Engineer: The target is a DUF4916 domain-containing protein from Aeromicrobium piscarium, possibly just one domain of it: MSPSSSPKWASETVTLLSAADWRWAQDHLPILCVDVLPIATIDGQRHIGLIEREHPEGTMVWCHLGGRVWRGETIAEAIRRHLNETLSGAEVHVPDEPQPQLVMQWFPERRDGLTHSGVDPRKHAVALCFVLPVAPAACVSDGGEGLKFRWFAAGDEKRVPLWRGTDSMIDALAL

The starting design is a 65-residue minibinder: MPSNLAAVTDEELDGYLDEMLSEAIGLENQADRTFNVKKSDALMERVDALVEGFKQFAARVEAAR

This is the structural model for those sequences.
Amino acid sequence: MSPSSSPKWASETVTLLSAADWRWAQDHLPILCVDVLPIATIDGQRHIGLIEREHPEGTMVWCHLGGRVWRGETIAEAIRRHLNETLSGAEVHVPDEPQPQLVMQWFPERRDGLTHSGVDPRKHAVALCFVLPVAPAACVSDGGEGLKFRWFAAGDEKRVPLWRGTDSMIDALAL
Amino acid sequence: MPSNLAAVTDEELDGYLDEMLSEAIGLENQADRTFNVKKSDALMERVDALVEGFKQFAARVEAAR
Repeated sequence: MSPSSSPKWASETVTLLSAADWRWAQDHLPILCVDVLPIATIDGQRHIGLIEREHPEGTMVWCHLGGRVWRGETIAEAIRRHLNETLSGAEVHVPDEPQPQLVMQWFPERRDGLTHSGVDPRKHAVALCFVLPVAPAACVSDGGEGLKFRWFAAGDEKRVPLWRGTDSMIDALAL
Repeated sequence: MPSNLAAVTDEELDGYLDEMLSEAIGLENQADRTFNVKKSDALMERVDALVEGFKQFAARVEAAR
């Protein structure tokens, strides 16, 4: 097929699921996600980057970064896409074929007996978890409306409400 | 609405597609970042509206050709 006879607009929409199809996928399939904890050294001390997210009951909690991987997207591309809105700097280096340091699962309701799990009321997710060094000046809290990004000196995250499972991720990664 | 649909080129349609996709992807990523199901669903409905709006515009351009 000649490229000149197939303009981009006529063939390009493969990666966007409708709201209904996305709801169906979340209800029937495990969803692959990437989850990211940015780290930085600030004043000689390790810091963990977290975003503020709304709990289903309307309160605010601090959480890791990340989200779904699209069909046809590489893991590196998914990480870059999710970081671009939260971390405004182009200085975040993501390897081309990154390997996760942890695999977590996220379930609609709490699962007893698992150490590496969390809760996501929307779906069952299997998440590849990554720790990525980020230059502190690269991070901006206004990448999405109503969301804040903040650096926490190691240990200070225990003094704020964390999403159920972000705490498990931080512990498992020995951060 | 554009006043001369027959004059809209494929290159211009590609540009409108890119603008729509950029906005839709931003909304989809926002939907991924909230645990509030109603807010997430509403963001995905806005994505649907953007995609449908482009499809309708492109169909009108094509029909005018």

Where does it sit?

Analyst: All structures and outcomes here are computed rather than measured, and real binding may differ. The binder has two helices joined by a loop. The first runs from target Lys8 and Trp9 past Leu16, Trp70 and Arg68. The loop reaches target Pro56, Arg122 and Trp163, and the second helix returns past target Arg23 and Ala19.

Engineer: Take that design as the parent sequence. Judge binder mutations Glu28 to Lys, Arg33 to Glu and Glu62 to Gln together: does binding drop?

Analyst: Yes, predicted binding drops. Glu28, in the first helix, makes a salt bridge with target Arg68 and a hydrogen bond with target Trp70. Lys loses both and sits near target Arg68 and Arg81, suggesting repulsion. Position 33 also loses its backbone hydrogen bond to target Arg53, so no single mutation takes the blame.

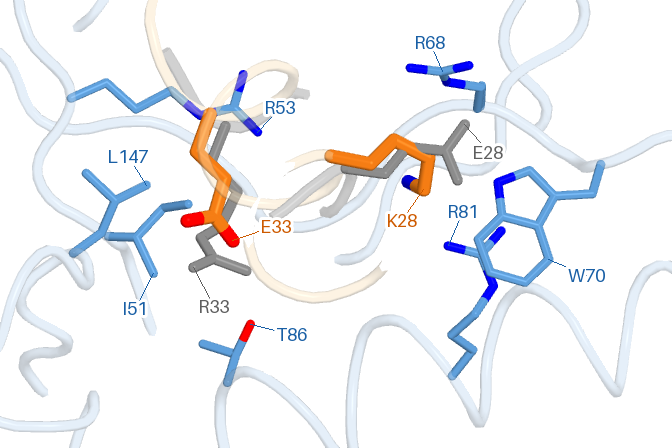
Arg33 to Glu and Glu28 to Lys, with old side chains gray, new ones orange, and target residues including Arg53, Arg68 and Trp70 blue. Each close-up shows one of several predicted models, with close polar atoms joined by dashes; a bond that most other predictions lack is treated as absent in the text.

Engineer: Summarise the consequence of Asn36 to Arg.

Analyst: Greatly reduced binding is predicted. This loop Asn only grazes target Glu54 and Pro56, yet with Arg the binder cannot be placed reliably. A long, positive side chain may fit poorly here, though the contacts don't establish that.

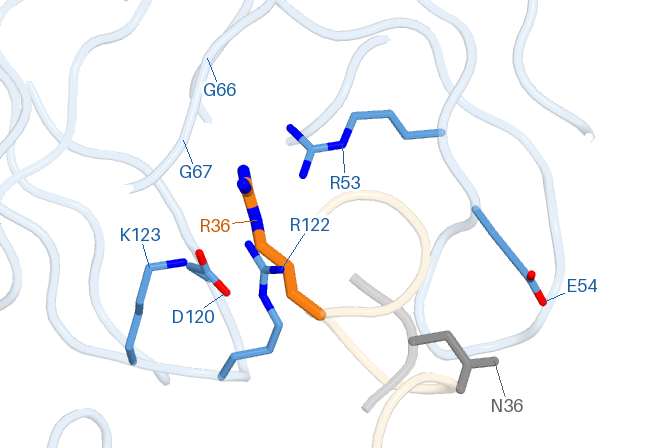
Asn36 to Arg, laid onto the parent's pose, with target Arg53, Glu54 and Arg122.

Engineer: Is a design with Ala24 to Val, Asp48 to Glu and Arg65 to His stronger or weaker than the parent sequence?

Analyst: Much weaker in the prediction, with no dependable bound arrangement. Asp48, in the second helix, hydrogen-bonds to the backbone of target Ala19, and the longer Glu might overshoot. Binder Ala24 and Arg65 only brush the target, but their mutations could contribute too.

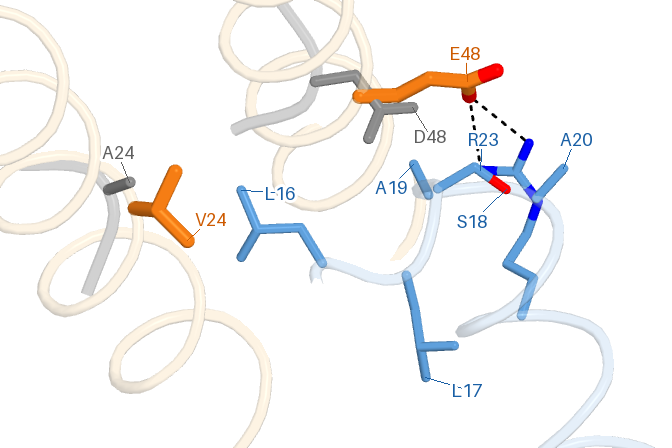
Asp48 to Glu and Ala24 to Val, with target Leu16, Ser18 and Ala19.

Engineer: Would Phe35 to Gln disrupt binding?

Analyst: Yes, binding is expected to suffer. The loop's Phe35 nestles against target Pro56, Cys63, Asp120, Pro121 and Trp163. Gln gains a hydrogen bond to the backbone of target Val119 but leaves Cys63 and Asp120. This largely nonpolar patch probably prefers an aromatic ring.

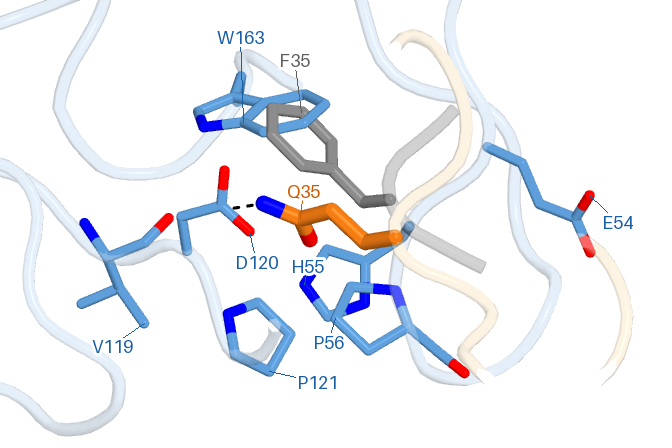
Phe35 to Gln, with target Pro56, Val119, Pro121 and Trp163.

Engineer: Does binding drop with Asp18 to Glu?

Analyst: No, predicted binding holds steady. Either acid reaches from the first helix to form a salt bridge with target Lys8, so length seems unimportant. The parent sequence is still the starting design.

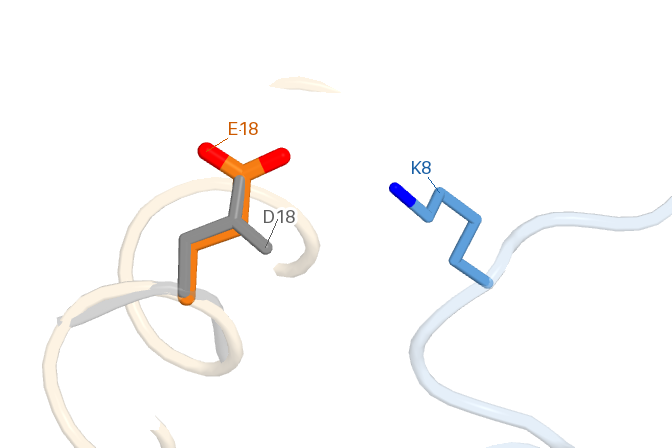
Asp18 to Glu, with target Lys8.

Engineer: What follows from Gln30 to Glu with Glu62 to Gln?

Analyst: Enhanced predicted binding, and this design becomes the parent sequence. The contacts don't explain it: position 30, in the first helix, has no consistent partner before or after, and position 62, in the second, just skims target Trp9 either way.

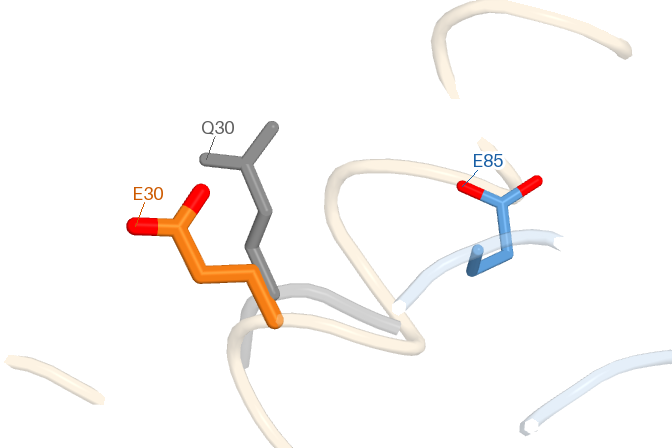
Gln30 to Glu, with target Glu85.

Engineer: Is Ile25 to Asn stronger or weaker than that parent sequence?

Analyst: Weaker, as modelled. Ile25, in the first helix, rests on target Leu16 and Trp70, while Asn keeps only Trp70. Binder Glu28 also loses its bonds to target Arg68 and Trp70, so hydrophobic packing here may steady the polar contacts nearby.

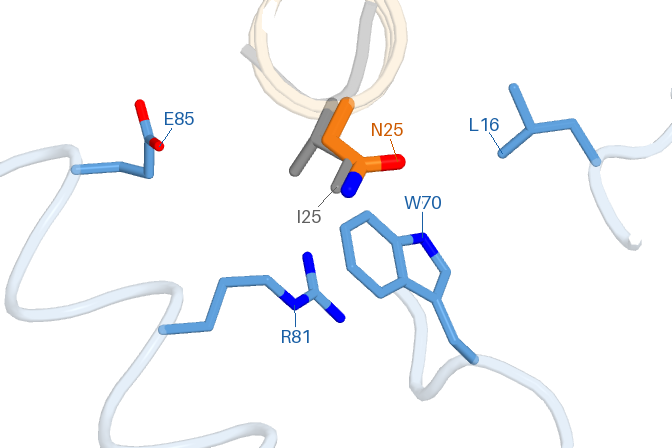
Ile25 to Asn, with target Leu16 and Trp70.

Engineer: Would Leu13 to Arg with Asp18 to Glu disrupt binding?

Analyst: Yes, predicted binding weakens. Leu13, in the first helix, lies against target Trp9, whereas Arg finds no lasting partner. Position 18 trades its salt bridge with target Lys8 for a hydrogen bond to that residue's backbone. Since Asp18 to Glu alone is neutral in the starting design, Arg13 is the likelier cause.

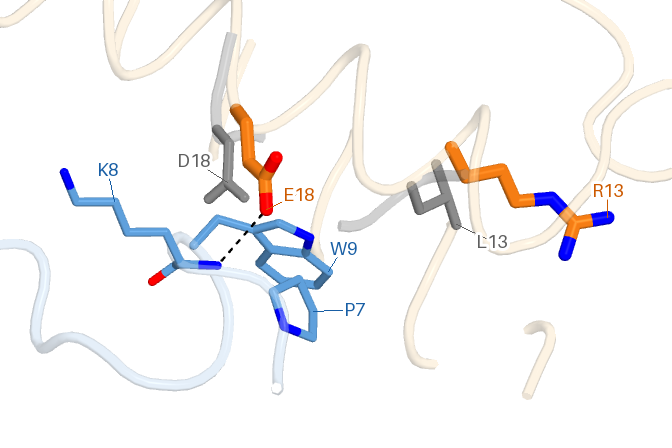
Asp18 to Glu and Leu13 to Arg, with target Pro7, Lys8 and Trp9.

Engineer: Judge Glu45 to Lys: does binding drop?

Analyst: Yes, it drops in the prediction. Either side chain on the second helix scarcely meets target Ala19. Farther off, binder Ile25 loses target Leu16 and binder Asp32 loses target Gly67, but the local contacts offer no explanation.

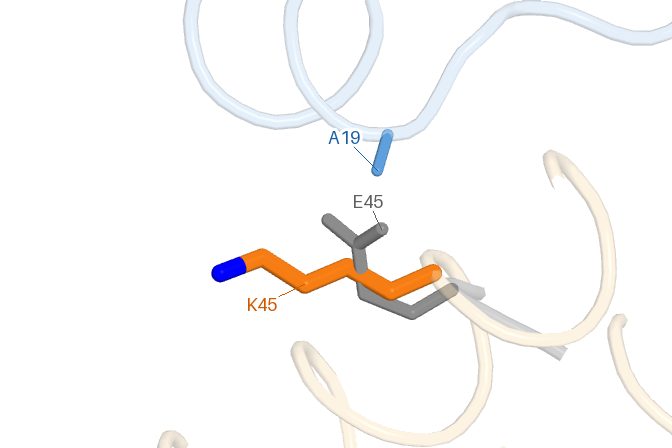
Glu45 to Lys, with target Ala19.

Engineer: Summarise the effect of Leu17 to Phe, Phe35 to Ala and Ser40 to Pro.

Analyst: Sharply reduced predicted binding, with no trustworthy placement. Ala removes the ring that meets target Pro56 and Trp163, Pro may distort the second helix, and Phe17 adds bulk beside target Lys8 and Trp9. Their effects cannot be separated here.

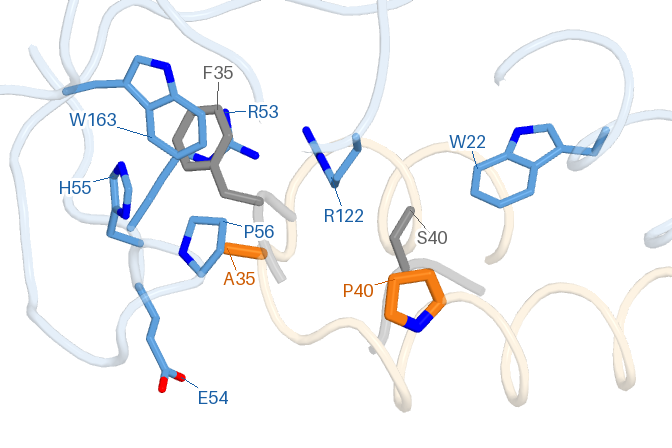
Phe35 to Ala and Ser40 to Pro, with target Pro56, Arg122 and Trp163.

Engineer: Is Asp10 to Gly with Leu17 to Phe stronger or weaker?

Analyst: Weaker, by prediction. Asp10, early in the first helix, touches target Pro7 and hydrogen-bonds to target Trp9, and Gly does neither. Phe17 keeps target Trp9 but loses Lys8. Either loss could matter, as could glycine's tendency to loosen helices.

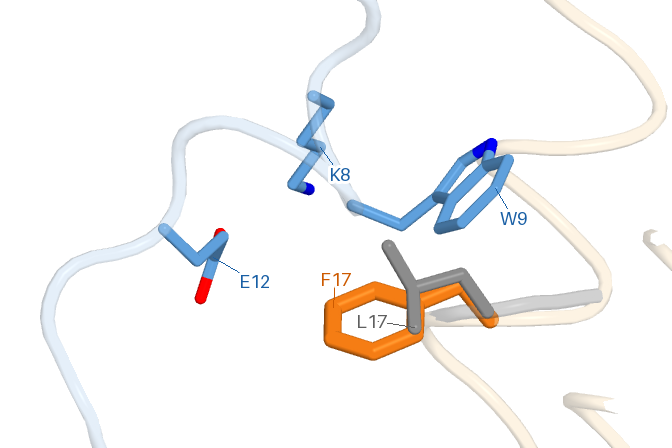
Leu17 to Phe, with target Lys8, Trp9 and Glu12.

Engineer: Would Glu28 to Gln disrupt binding?

Analyst: No, it enhances predicted binding and joins the parent sequence. The salt bridge with target Arg68 becomes a hydrogen bond, and the hydrogen bond to target Trp70 stays. A polar group of this reach apparently serves without a negative charge.

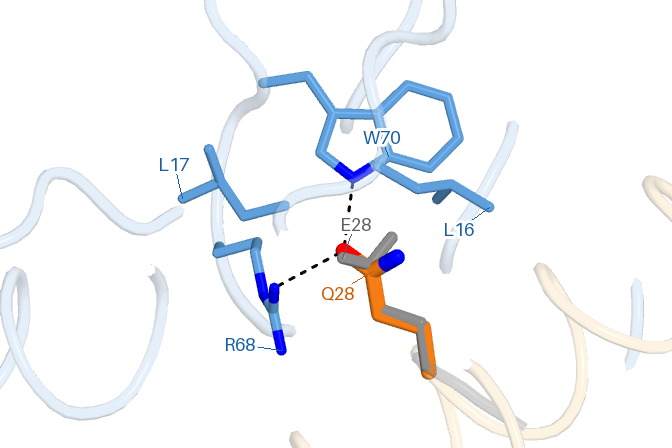
Glu28 to Gln, with target Arg68 and Trp70.

Engineer: Does binding drop with Asp10 to Val?

Analyst: Yes, predicted binding falls steeply. Val gives up Asp's contacts with target Pro7 and Trp9, and binder Leu13 also leaves that tryptophan. Val's side chain cannot hydrogen-bond and suits helices poorly, which may unsettle this end of the interface.

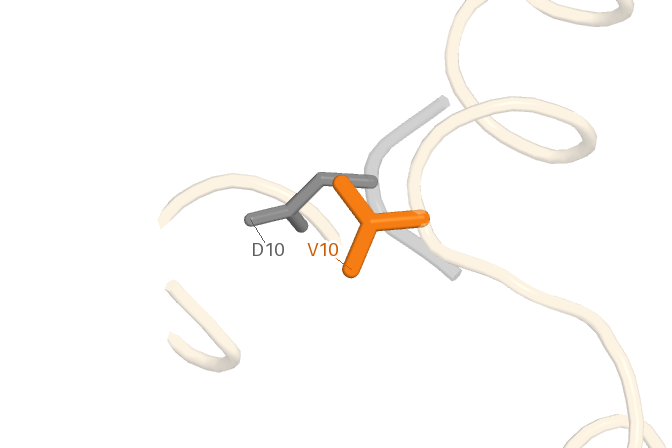
Asp10 to Val, with the old binder laid onto the new pose and no target residue close enough to draw.

Engineer: What is the consequence of Asp14 to His?

Analyst: Greatly reduced binding is expected. Asp14, in the first helix, hydrogen-bonds to the backbone of target Lys8 and Trp9. His merely leans on that lysine, and binder Asp10 loses its hold too. A small acid probably suits this stretch better than a ring.

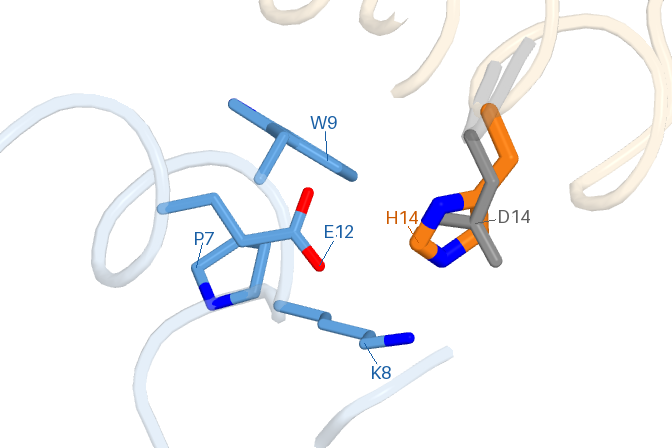
Asp14 to His, with target Pro7, Lys8 and Trp9.

Engineer: Is Gln28 to Phe with Asn29 to Asp stronger or weaker?

Analyst: Far weaker, as computed. Phe28 touches target Leu17, Trp22, Arg68 and Trp70 but forfeits Gln's hydrogen bonds. Asp29 turns a hydrogen bond with target Arg81 into a salt bridge, yet puts negative charge beside target Glu85. Lost bonds, repulsion or both may outweigh the gains.

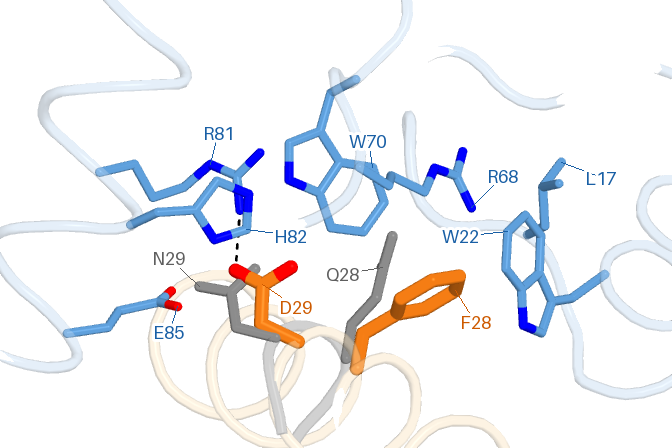
Gln28 to Phe and Asn29 to Asp, with target Arg68, Trp70, Arg81 and Glu85.

Engineer: Would Gln62 to Arg disrupt binding?

Analyst: No, predicted binding looks undisturbed. Both side chains lie against target Trp9 from the end of the second helix, apparently serving equally. The parent sequence keeps Gln62.

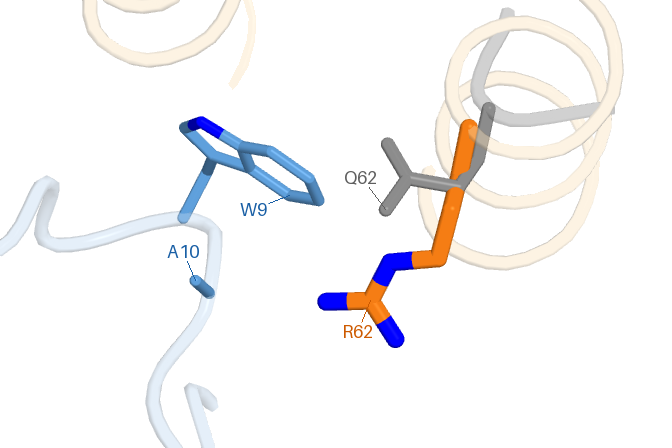
Gln62 to Arg, with target Trp9 and Ala10.

Engineer: Judge Leu17 to Glu, Gln28 to Glu and Val37 to Glu: does binding drop?

Analyst: No, predicted binding climbs, and all three enter the parent sequence. Glu17 keeps Leu's packing against target Lys8 and Trp9 and adds a hydrogen bond to the lysine's backbone. Glu28 forms salt bridges with target Arg68 and Arg81. Glu37, in the second helix, leaves target Pro121 and pairs with target Arg23. Binder Asp10 and Leu13 lose their contacts. Matching the target's positive charges plausibly helps, but no mutation is isolated, so this doesn't show that Glu beats Gln at 28.

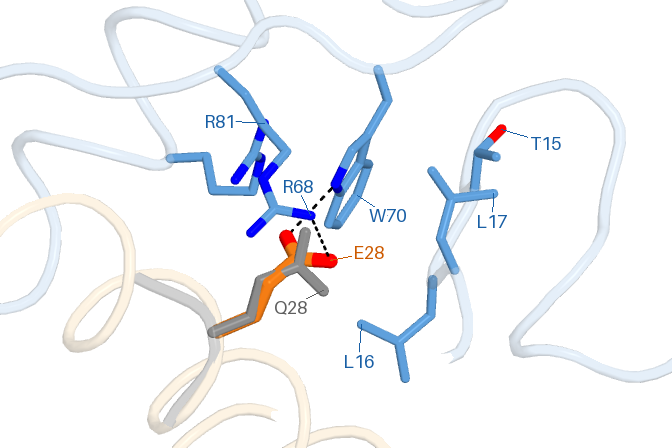
Gln28 to Glu, with target Leu16, Arg68, Trp70 and Arg81.

Engineer: Summarise the effect of Leu13 to Asn, Ala31 to Thr and Glu45 to Tyr.

Analyst: Much reduced predicted binding, with the binder's position left uncertain. In the parent sequence, Leu13 has no regular partner, Ala31's backbone hydrogen-bonds to target Arg122, and Glu45 hardly reaches target Ala19. Branched Thr might disturb the end of the first helix, but the cause is unresolved.

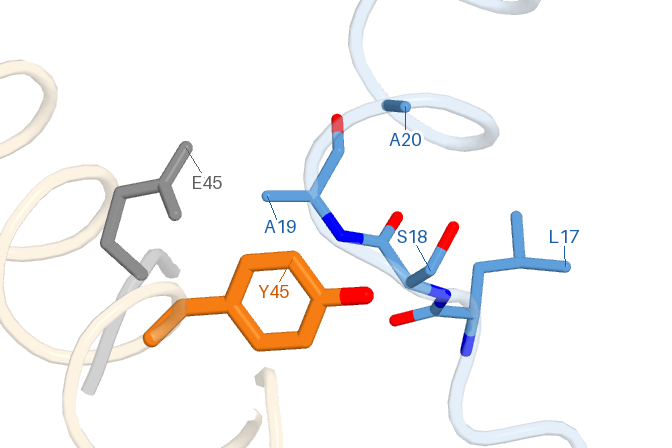
Glu45 to Tyr, laid onto the parent's pose, with target Ser18, Ala19 and Ala20.

Engineer: Which design is best overall?

Analyst: The one carrying Leu17 to Glu, Gln30 to Glu, Val37 to Glu and Glu62 to Gln, with position 28 back at Glu. It is predicted to bind far better than the start, with a confidently modelled interface: MPSNLAAVTDEELDGYEDEMLSEAIGLENEADRTFNEKKSDALMERVDALVEGFKQFAARVQAAR

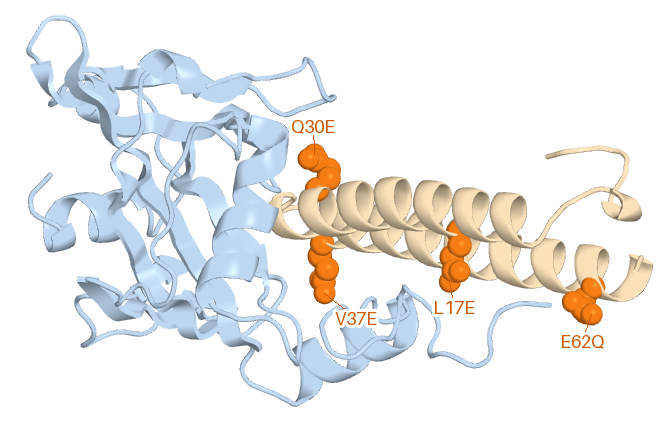
The whole final complex, with the target pale blue, the binder pale orange and side chains that differ from the start as orange spheres.

Engineer: What does this target want from a binder?

Analyst: The predictions favor acids facing its basic residues. In the best design, binder Asp14, Glu17 and Asp18 gather around target Lys8, binder Glu28 and Asp32 meet target Arg68, binder Glu30 pairs with target Arg53, and binder Glu37 and Asp41 pair with target Arg23. Single mutations support Asp at binder positions 10 and 14, although Asp10 has no steady contact in that design. They also support either acid at 18, hydrophobic Ile at 25, hydrogen-bonding Gln or Glu at 28, and aromatic Phe at 35.

The predictions disfavor Val at 10, His at 14, polar amides at 25 and 35, Arg at 36 and Lys at 45. Arg at 13 and Lys or Phe at 28 also look unfavorable, though each appears only alongside other mutations.